# Designing a minibinder for a MIP18 family-like domain

The target was the MIP18 family-like domain-containing protein of Bifidobacterium gallicum DSM 20093 = LMG 11596.

Target sequence: MKAIDDIGRATAEDVKEALHQVIDPELGIDVVDLGLVYGIEIDELGRAILTMTLTTPACPLTDLIEDECATTLAGLVEEFRIDWTWTPRWTVNNITPEGREQLAAIGFNLDALPRY

Starting minibinder: SSAAAERALRALFERHKAAVAYLRKVADKNDPEVQRLLRILEERLSKPMPNPVALEIYSLTIEYLADKVRARQ

This is the structural model for those sequences.
């Protein structure tokens, strides 16, 4: 499937693929591979509703992610909204295999840690 | 609350800096994995407070190092 269907509306999968461009500036790893995206819905008006998390409601990172999403999703969706949630609680087990590889490349080998 | 969450993160960040400083003093200078992780943590914690996702990864790494140091004593 192309990133945009033949009638010009992005799918949830198109949005997820675009979110790989939204990077945590501390880790240099995208929000999808960090396991921060719990869900994506596209409504009948082409508006994206992103369910996302962090370990705690820290204001500076949420503002940064919202700004990055605005840039990344511009022209892909009519509007977007981030519904922040803390349930279920994020853990390092949410990180994708690709995210784990990137963490290992910067020195954090999660597979070597005895917990989680 | 947001203010309480930020105070908790800042307290955790300060505890991490102190823990890494202590581990630097007591860790085996000849253990390459320990020395590598200490260098990474020292660099990351010398900057402004990391975001909460990064802090969680640093917490797990510090706990791992502390366990390794304790096991050698």
């Amino acid at each position: 499937m192309k990133a945009i269907d033949d009638i010009g509306r992005a799918t949830a999968e198109d949005v997820k693929e675009a979110l790989h461009q939204v990077i945590d500036p501390e880790l240099g790893i995208d929000v999808v591979d960090l396991g921060l995206v719990y869900g994506i819905e596209i409504d009948e008006l082409g508006r994206a509703i992103l369910t996302m998390t962090l370990t705690t409601p820290a204001c500076p990172l949420t503002d940064l992610i919202e700004d990055e999403c605005a840039t990344t999703l511009a022209g892909l969706v009519e509007e977007f909204r981030i519904d922040w949630t803390w349930t279920p609680r994020w853990t390092v087990n949410n990180i994708t295999p690709e995210g784990r590889e990137q963490l290992a490349a910067i020195g954090f080998n999660l597979d070597a840690l005895p917990r989680y | 609350s947001s203010a309480a969450a930020e105070r908790a993160l800042r307290a955790l960040f300060e505890r991490h800096k102190a823990a890494v400083a202590y581990l630097r003093k007591v860790a085996d200078k000849n253990d390459p994995e320990v020395q590598r992780l200490l260098r990474i943590l020292e660099e990351r914690l010398s900057k402004p407070m990391p975001n909460p996702v990064a802090l969680e990864i640093y917490s797990l790494t510090i706990e791992y190092l502390a366990d390794k140091v304790r096991a050698r004593q």

All structures and outcomes here were predicted by a computer model, and none was measured in a laboratory.

## The third helix and the loop before it

Step 1 made the substitutions N51D/Y64I in the binder. N51, in the loop before the third helix, had hydrogen-bonded to target D24 and touched target L61, while Y64, far along that helix, had rested on target L113 and P114. The pair ranked better and became the best design so far. D51 still touched target L61 but put its negative charge near that of D24, and I64 lay against target A112 and L113. Binder R44 also gained contact with target F108, while binder I57 lost contact with target L27. Since like charges normally repel, the contacts offered no clear explanation, and neither substitution could be credited alone.

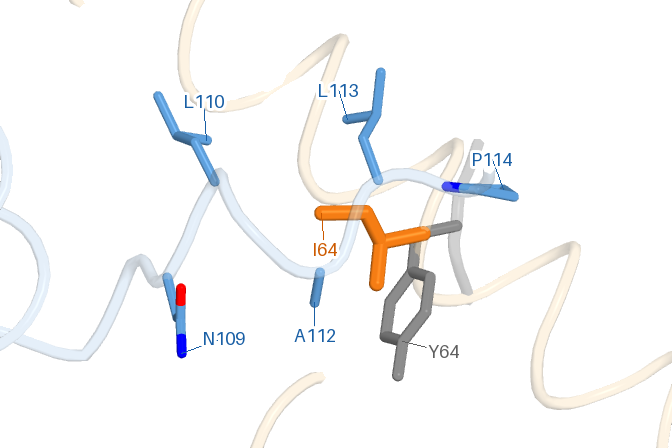
Y64I beside target A112, L113 and P114, with the old side chain in gray, the new one in orange and target residues in blue. Only one of the repeated predictions is pictured each time, with dashes for its possible hydrogen bonds; the text follows the consensus of the predictions, so the two can differ.

Step 2 tried Y58W in the third helix, where the tyrosine had hydrogen-bonded to target E26 and leaned on target F108. Predicted binding was greatly reduced. Tryptophan touched both residues without making the hydrogen bond, and binder R44 lost both its salt bridge to E26 and its bond to that residue's backbone. The larger ring, which lacks a hydroxyl, probably disturbed the whole polar arrangement around the glutamate.

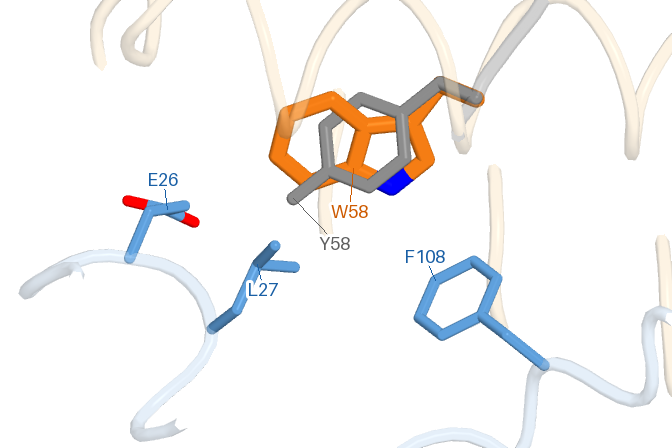
Y58W with target E26, L27 and F108.

In step 3, Y22W/D51S changed a first-helix tyrosine that had no lasting target contact, along with the loop aspartate near target D24 and L61. The variant ranked worse. W22 made no lasting contact either, and S51 hydrogen-bonded to target D24 but let go of L61. Binder R44, P52 and I57 lost their contacts with target F108, T55 and L103, respectively. Relieving the charge repulsion may have been worth less than the lost packing, although W22 could also have contributed.

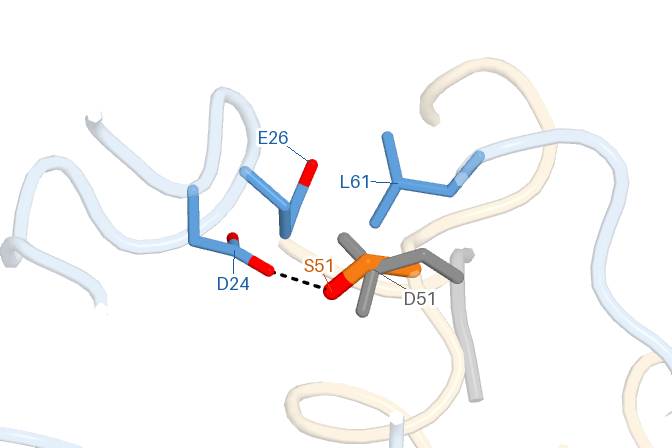
D51S near target D24, E26 and L61.

Step 4 introduced T61K at a third-helix position that had sat against target F108. This was computed to be strongly unfavorable. The binder could no longer be placed reliably on the target, so there were no new contacts to interpret. A long, charged lysine was plausibly a poor replacement for a compact residue pressed against an aromatic ring.

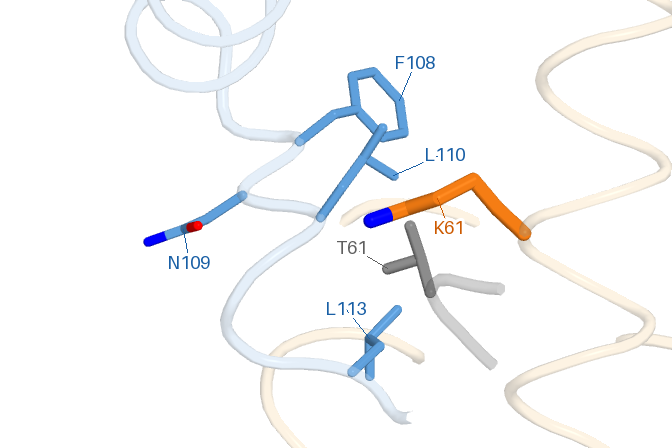
T61K with target F108, N109, L110 and L113.

Step 5, D51R/P52L, altered the junction of the loop and the third helix. D51 had touched target L61 close to D24, and the backbone of P52 had hydrogen-bonded to target T55. The result ranked far worse. R51 made a backbone hydrogen bond to target E26, but L52 found no stable partner, and E26 lost its salt bridge with binder R44, its contact with A54 and its hydrogen bond with Y58. Arginine might seem suited to this acidic patch, yet its bulk, or the loss of a rigid proline at the start of the helix, may have distorted the junction.

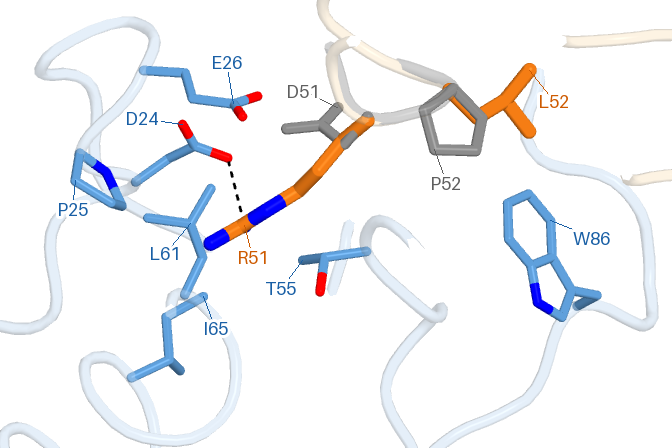
D51R/P52L near target D24, E26, T55 and L61, with the old binder superimposed on the new pose.

## The second helix and its partners in the third

Step 6 combined R44N/I64L. From the second helix, R44 had formed a salt bridge with target E26, hydrogen-bonded to its backbone and touched target F108; I64 had touched target A112 and L113. The combination was predicted to be harmful. L64 kept the same partners, whereas N44 kept only F108. The likelier cause was the short, neutral asparagine failing to hold E26, though the two substitutions were not separated.

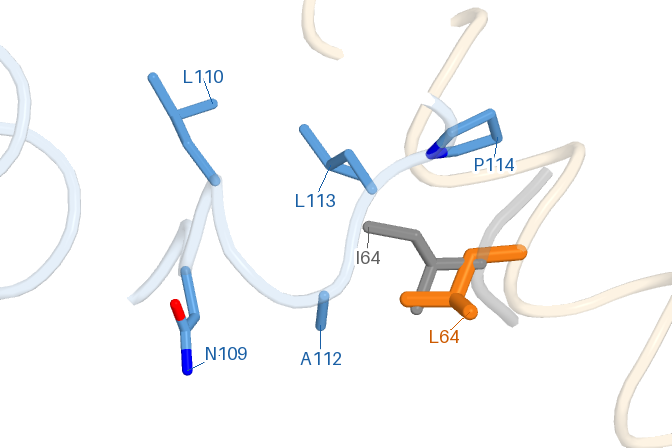
I64L against target A112, L113 and P114.

Step 7 made R44K alone, exchanging the arginine that had spanned target E26 and F108 for another positive residue. Predicted binding was reduced. Like asparagine, lysine touched F108 and lost both interactions with E26. Charge alone apparently did not suffice in this design, perhaps because arginine's broad guanidinium group can donate hydrogen bonds to a side chain and a backbone more easily at once.

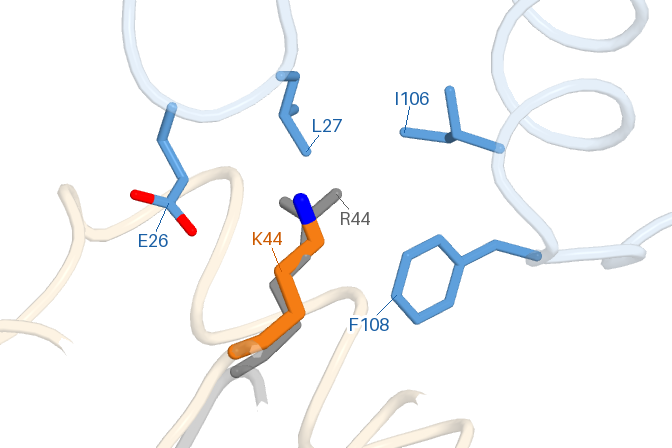
R44K among target E26, L27, I106 and F108.

Step 8 paired L37Q/E56K. L37, in the second helix, had only grazed target G107, and E56, in the third, had lain against target T55 and W90. This design ranked far worse, and its position on the target was too uncertain to read contacts from. Reversing the charge near target R89 might have caused repulsion, or losing the leucine might have weakened the binder's own fold, but neither idea was tested separately.

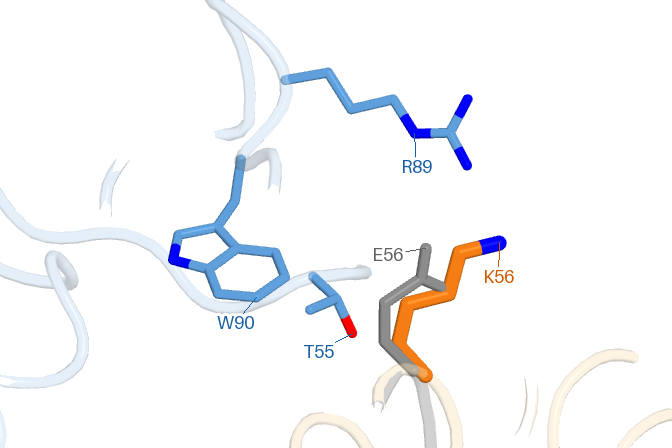
E56K near target T55, R89 and W90, with the variant superimposed on the earlier design's pose.

## Along the face of the third helix

Step 9 placed I64R where isoleucine had met target A112 and L113. The substitution was computed to be unfavorable. Arginine left those partners, hydrogen-bonded to the backbone of target N109 and D111, and touched L110. Exposed hydrogen bonds compete with water, so these probably did not repay the loss of nonpolar contact.

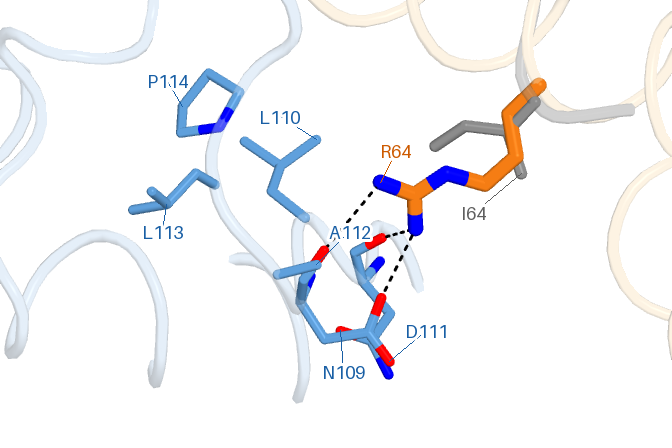
I64R beside target N109, L110, D111, A112 and L113.

With E56G, step 10 removed the side chain that had touched target T55 and W90. It ranked worse than the best design so far. Glycine made no persistent contact with the target. The cost could have come from uncovering the tryptophan, from glycine's tendency to destabilize helices, or from both.

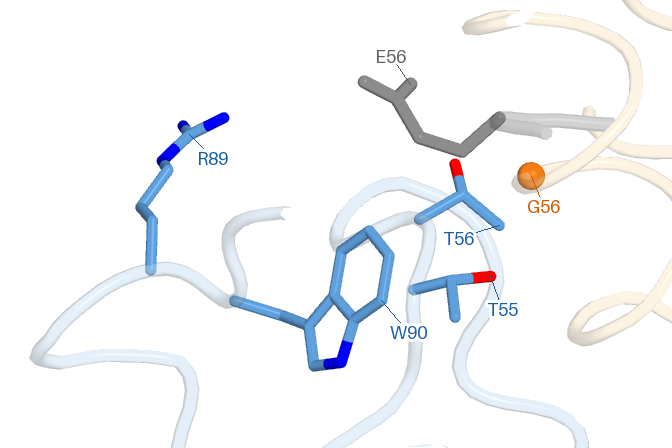
E56G with target T55, T56, R89 and W90.

Step 11 tested P52N, replacing the proline whose backbone had bonded to target T55. Predicted binding fell sharply. Asparagine nevertheless touched T55 and hydrogen-bonded to the backbone of target T56, so the contacts alone did not explain the loss. Together with step 5, this suggested that proline mattered for the shape it imposed at the start of the helix.

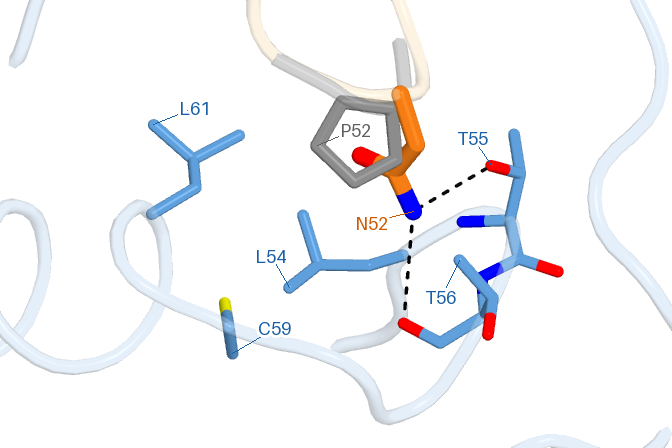
P52N near target L54, T55, T56 and L61.

Step 12 brought in E56Y/I64M, at positions that had faced target T55 and W90, and target A112 and L113, respectively. The pair was predicted to be very harmful. Y56 retained W90 but not T55, while M64 retained both partners. So small a change in contacts hardly accounted for so large an effect. Tyrosine may have fitted poorly or missed the glutamate's charge, and flexible methionine may have added a cost of its own.

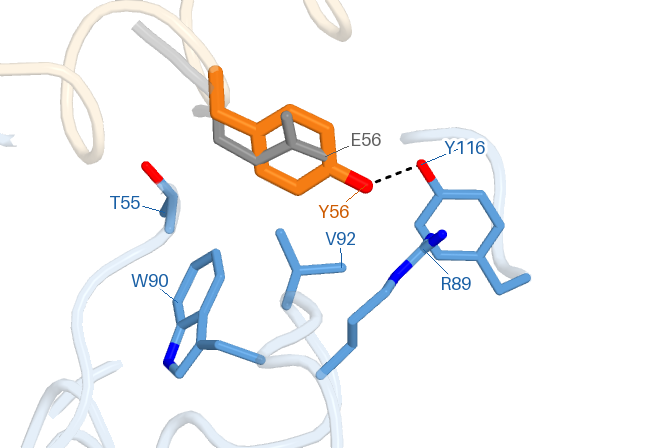
E56Y among target T55, R89, W90, V92 and Y116.

Step 13 made V53I/I64Y. V53 had nestled against target L36 and L54, and position 64, still against target A112 and L113, returned to its starting tyrosine. Predicted binding was improved, and this became the best design so far, differing from the start by N51D/V53I. I53 touched target L34 and W90 as well as L36 and L54, and Y64 kept A112 and L113. Binder R44 and L60 lost contact with target F108 and L113, respectively, and P52 lost its backbone bond to target T55. Isoleucine's extra carbon probably filled a hydrophobic pocket more fully, although the restored tyrosine may have shared in the gain.

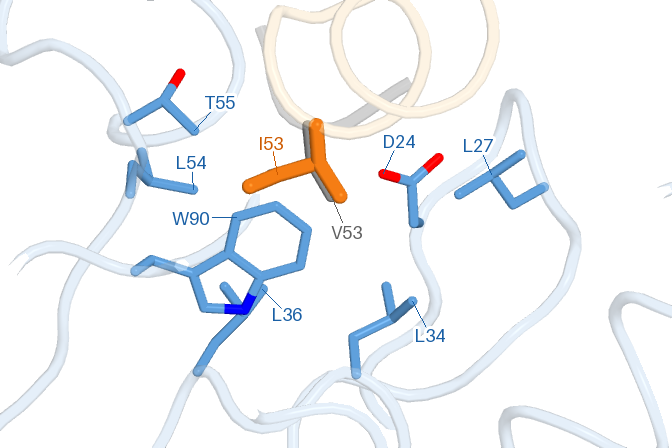
V53I with target L34, L36, L54 and W90.

## The first helix

Step 14 shortened an acidic side chain with E6D, at a position that had made no regular target contact. The substitution was predicted to be harmless but brought no gain, and it was not kept. D6 just brushed target A58, presumably too lightly to matter.

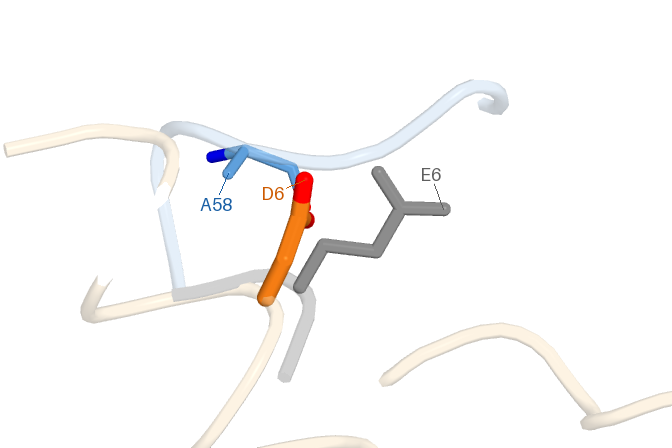
E6D near target A58.

Step 15 tried H16D, at another first-helix position without a lasting partner on the target. It was computed to be favorable and joined N51D/V53I in the best design so far. D16 had no lasting partner either, so direct contacts did not explain the gain. An effect on the binder's fold or overall charge was possible but remained conjecture.

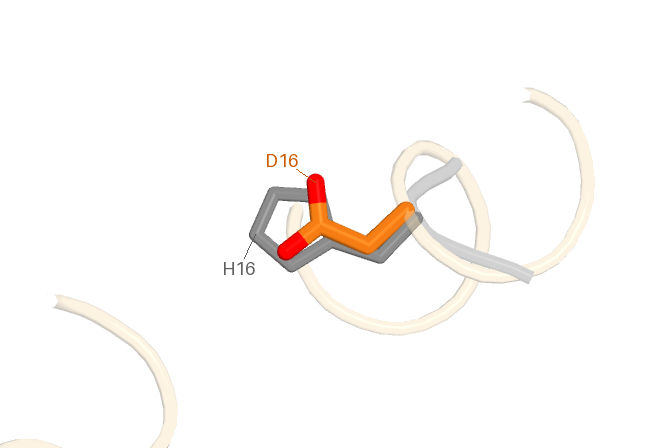
H16D, with no target residue near enough to be drawn.

## The second and third helices around target E26 and G107

In step 16, L37D replaced the second-helix leucine that had skimmed target G107. Predicted binding was essentially unchanged, and the leucine stayed. D37 did not engage the target, and binder R36 lost its hydrogen bond to the G107 backbone, so both contacts seemed dispensable. This tolerance also made E56K the likelier cause of the loss in step 8, without proving it.

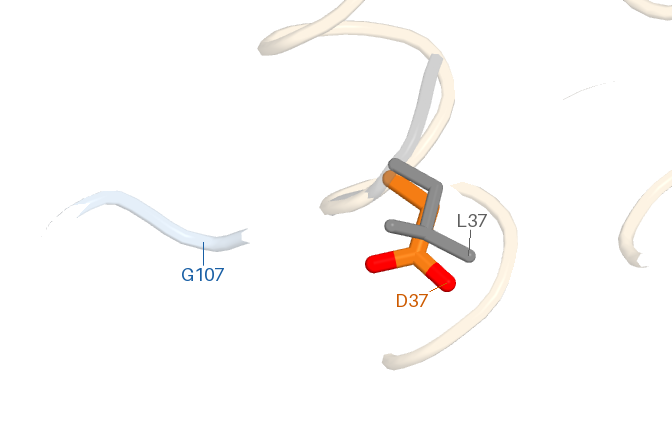
L37D beside target G107.

Step 17 repeated R44K, now in a design where the arginine's only steady contact was a hydrogen bond to the backbone of target E26. The variant ranked about the same and was not carried forward. Lysine gave up that bond and touched target F108. In step 7 the same substitution had also cost a salt bridge, so there was probably less to lose here. The effect of a substitution depended on the design that received it.

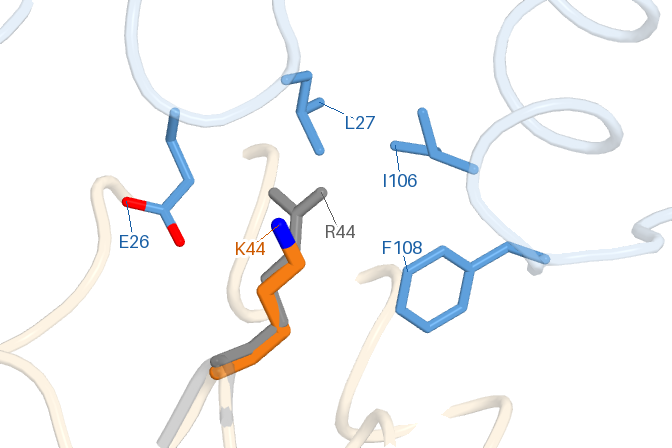
R44K with target E26, L27, I106 and F108.

Step 18 made A54L/L60Q in the third helix. A54 had fitted against target E26 and L27, and L60 against target V92. The pair was computed to be highly unfavorable, and the binder shifted on the target. Binder L54 touched target L27 and F108, while Q60 hydrogen-bonded to the backbone of target W90 and V92 and touched T91 and V92. Binder R44 moved from target E26 to G107 and F108, binder R36 and I40 lost G107, and D51 gained a backbone bond to E26. The leucine may have been too large for the alanine's space, or glutamine too polar for its site; the new hydrogen bonds evidently did not compensate.

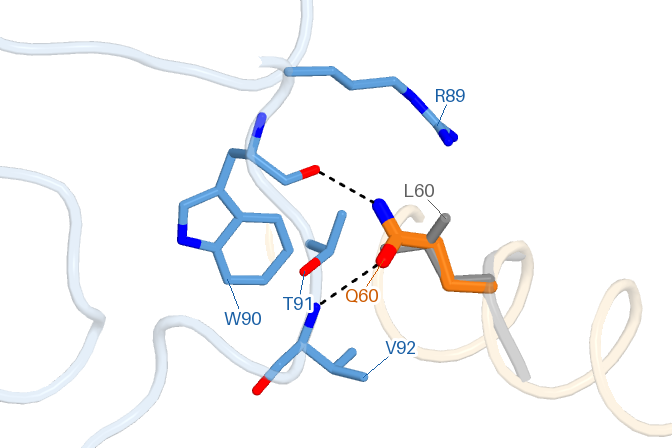
L60Q near target R89, W90, T91 and V92, with the old binder superimposed on the new pose.

## The interface as a whole

The best design overall came from step 15 and carried N51D/V53I/H16D. It ranked far better than the start, and its interface was predicted with confidence.

Final sequence: SSAAAERALRALFERDKAAVAYLRKVADKNDPEVQRLLRILEERLSKPMPDPIALEIYSLTIEYLADKVRARQ

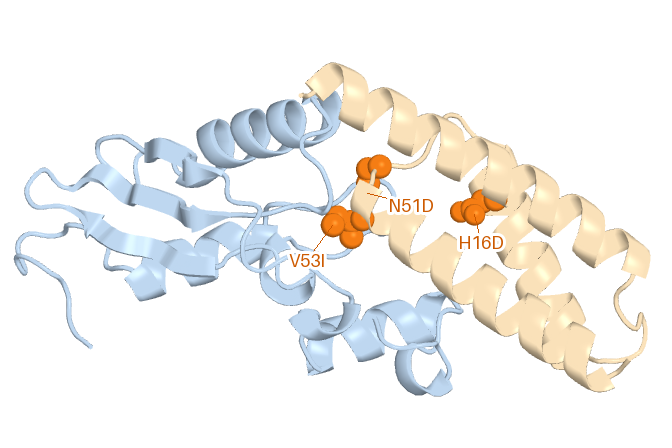
The whole final complex, with the target in pale blue, the binder in pale orange and the side chains that differ from the start as orange spheres.

The predictions favored a binder whose third helix covered the target's nonpolar surface. Binder I53 sat among target L34, L36, L54 and W90; I57 met target L103 and F108; and L60 met target V92. Compact T61 and second-helix I40 also lay against target F108, and Y64 covered target A112, L113 and P114. Glutamate at binder position 56, beside target W90, fared better than every variant that replaced it.

Around target E26, the predictions favored a hydrogen-bonding tyrosine at binder position 58 and arginine at 44, although lysine did about as well once the salt bridge was absent. They also favored proline at 52 and, away from the interface, aspartate at 16. Support for aspartate at 51, isoleucine at 53, a small residue at 54 and leucine at 60 came only from paired substitutions.

The changes to avoid, on these predictions, were positive charges at binder positions 61, 64 and probably 56, glycine at 56, extra bulk at 58 and possibly 54, and loss of the proline. Several variants gained hydrogen bonds and still ranked worse, which suggested that this target rewarded close fit and preserved helix geometry more than added polar contacts.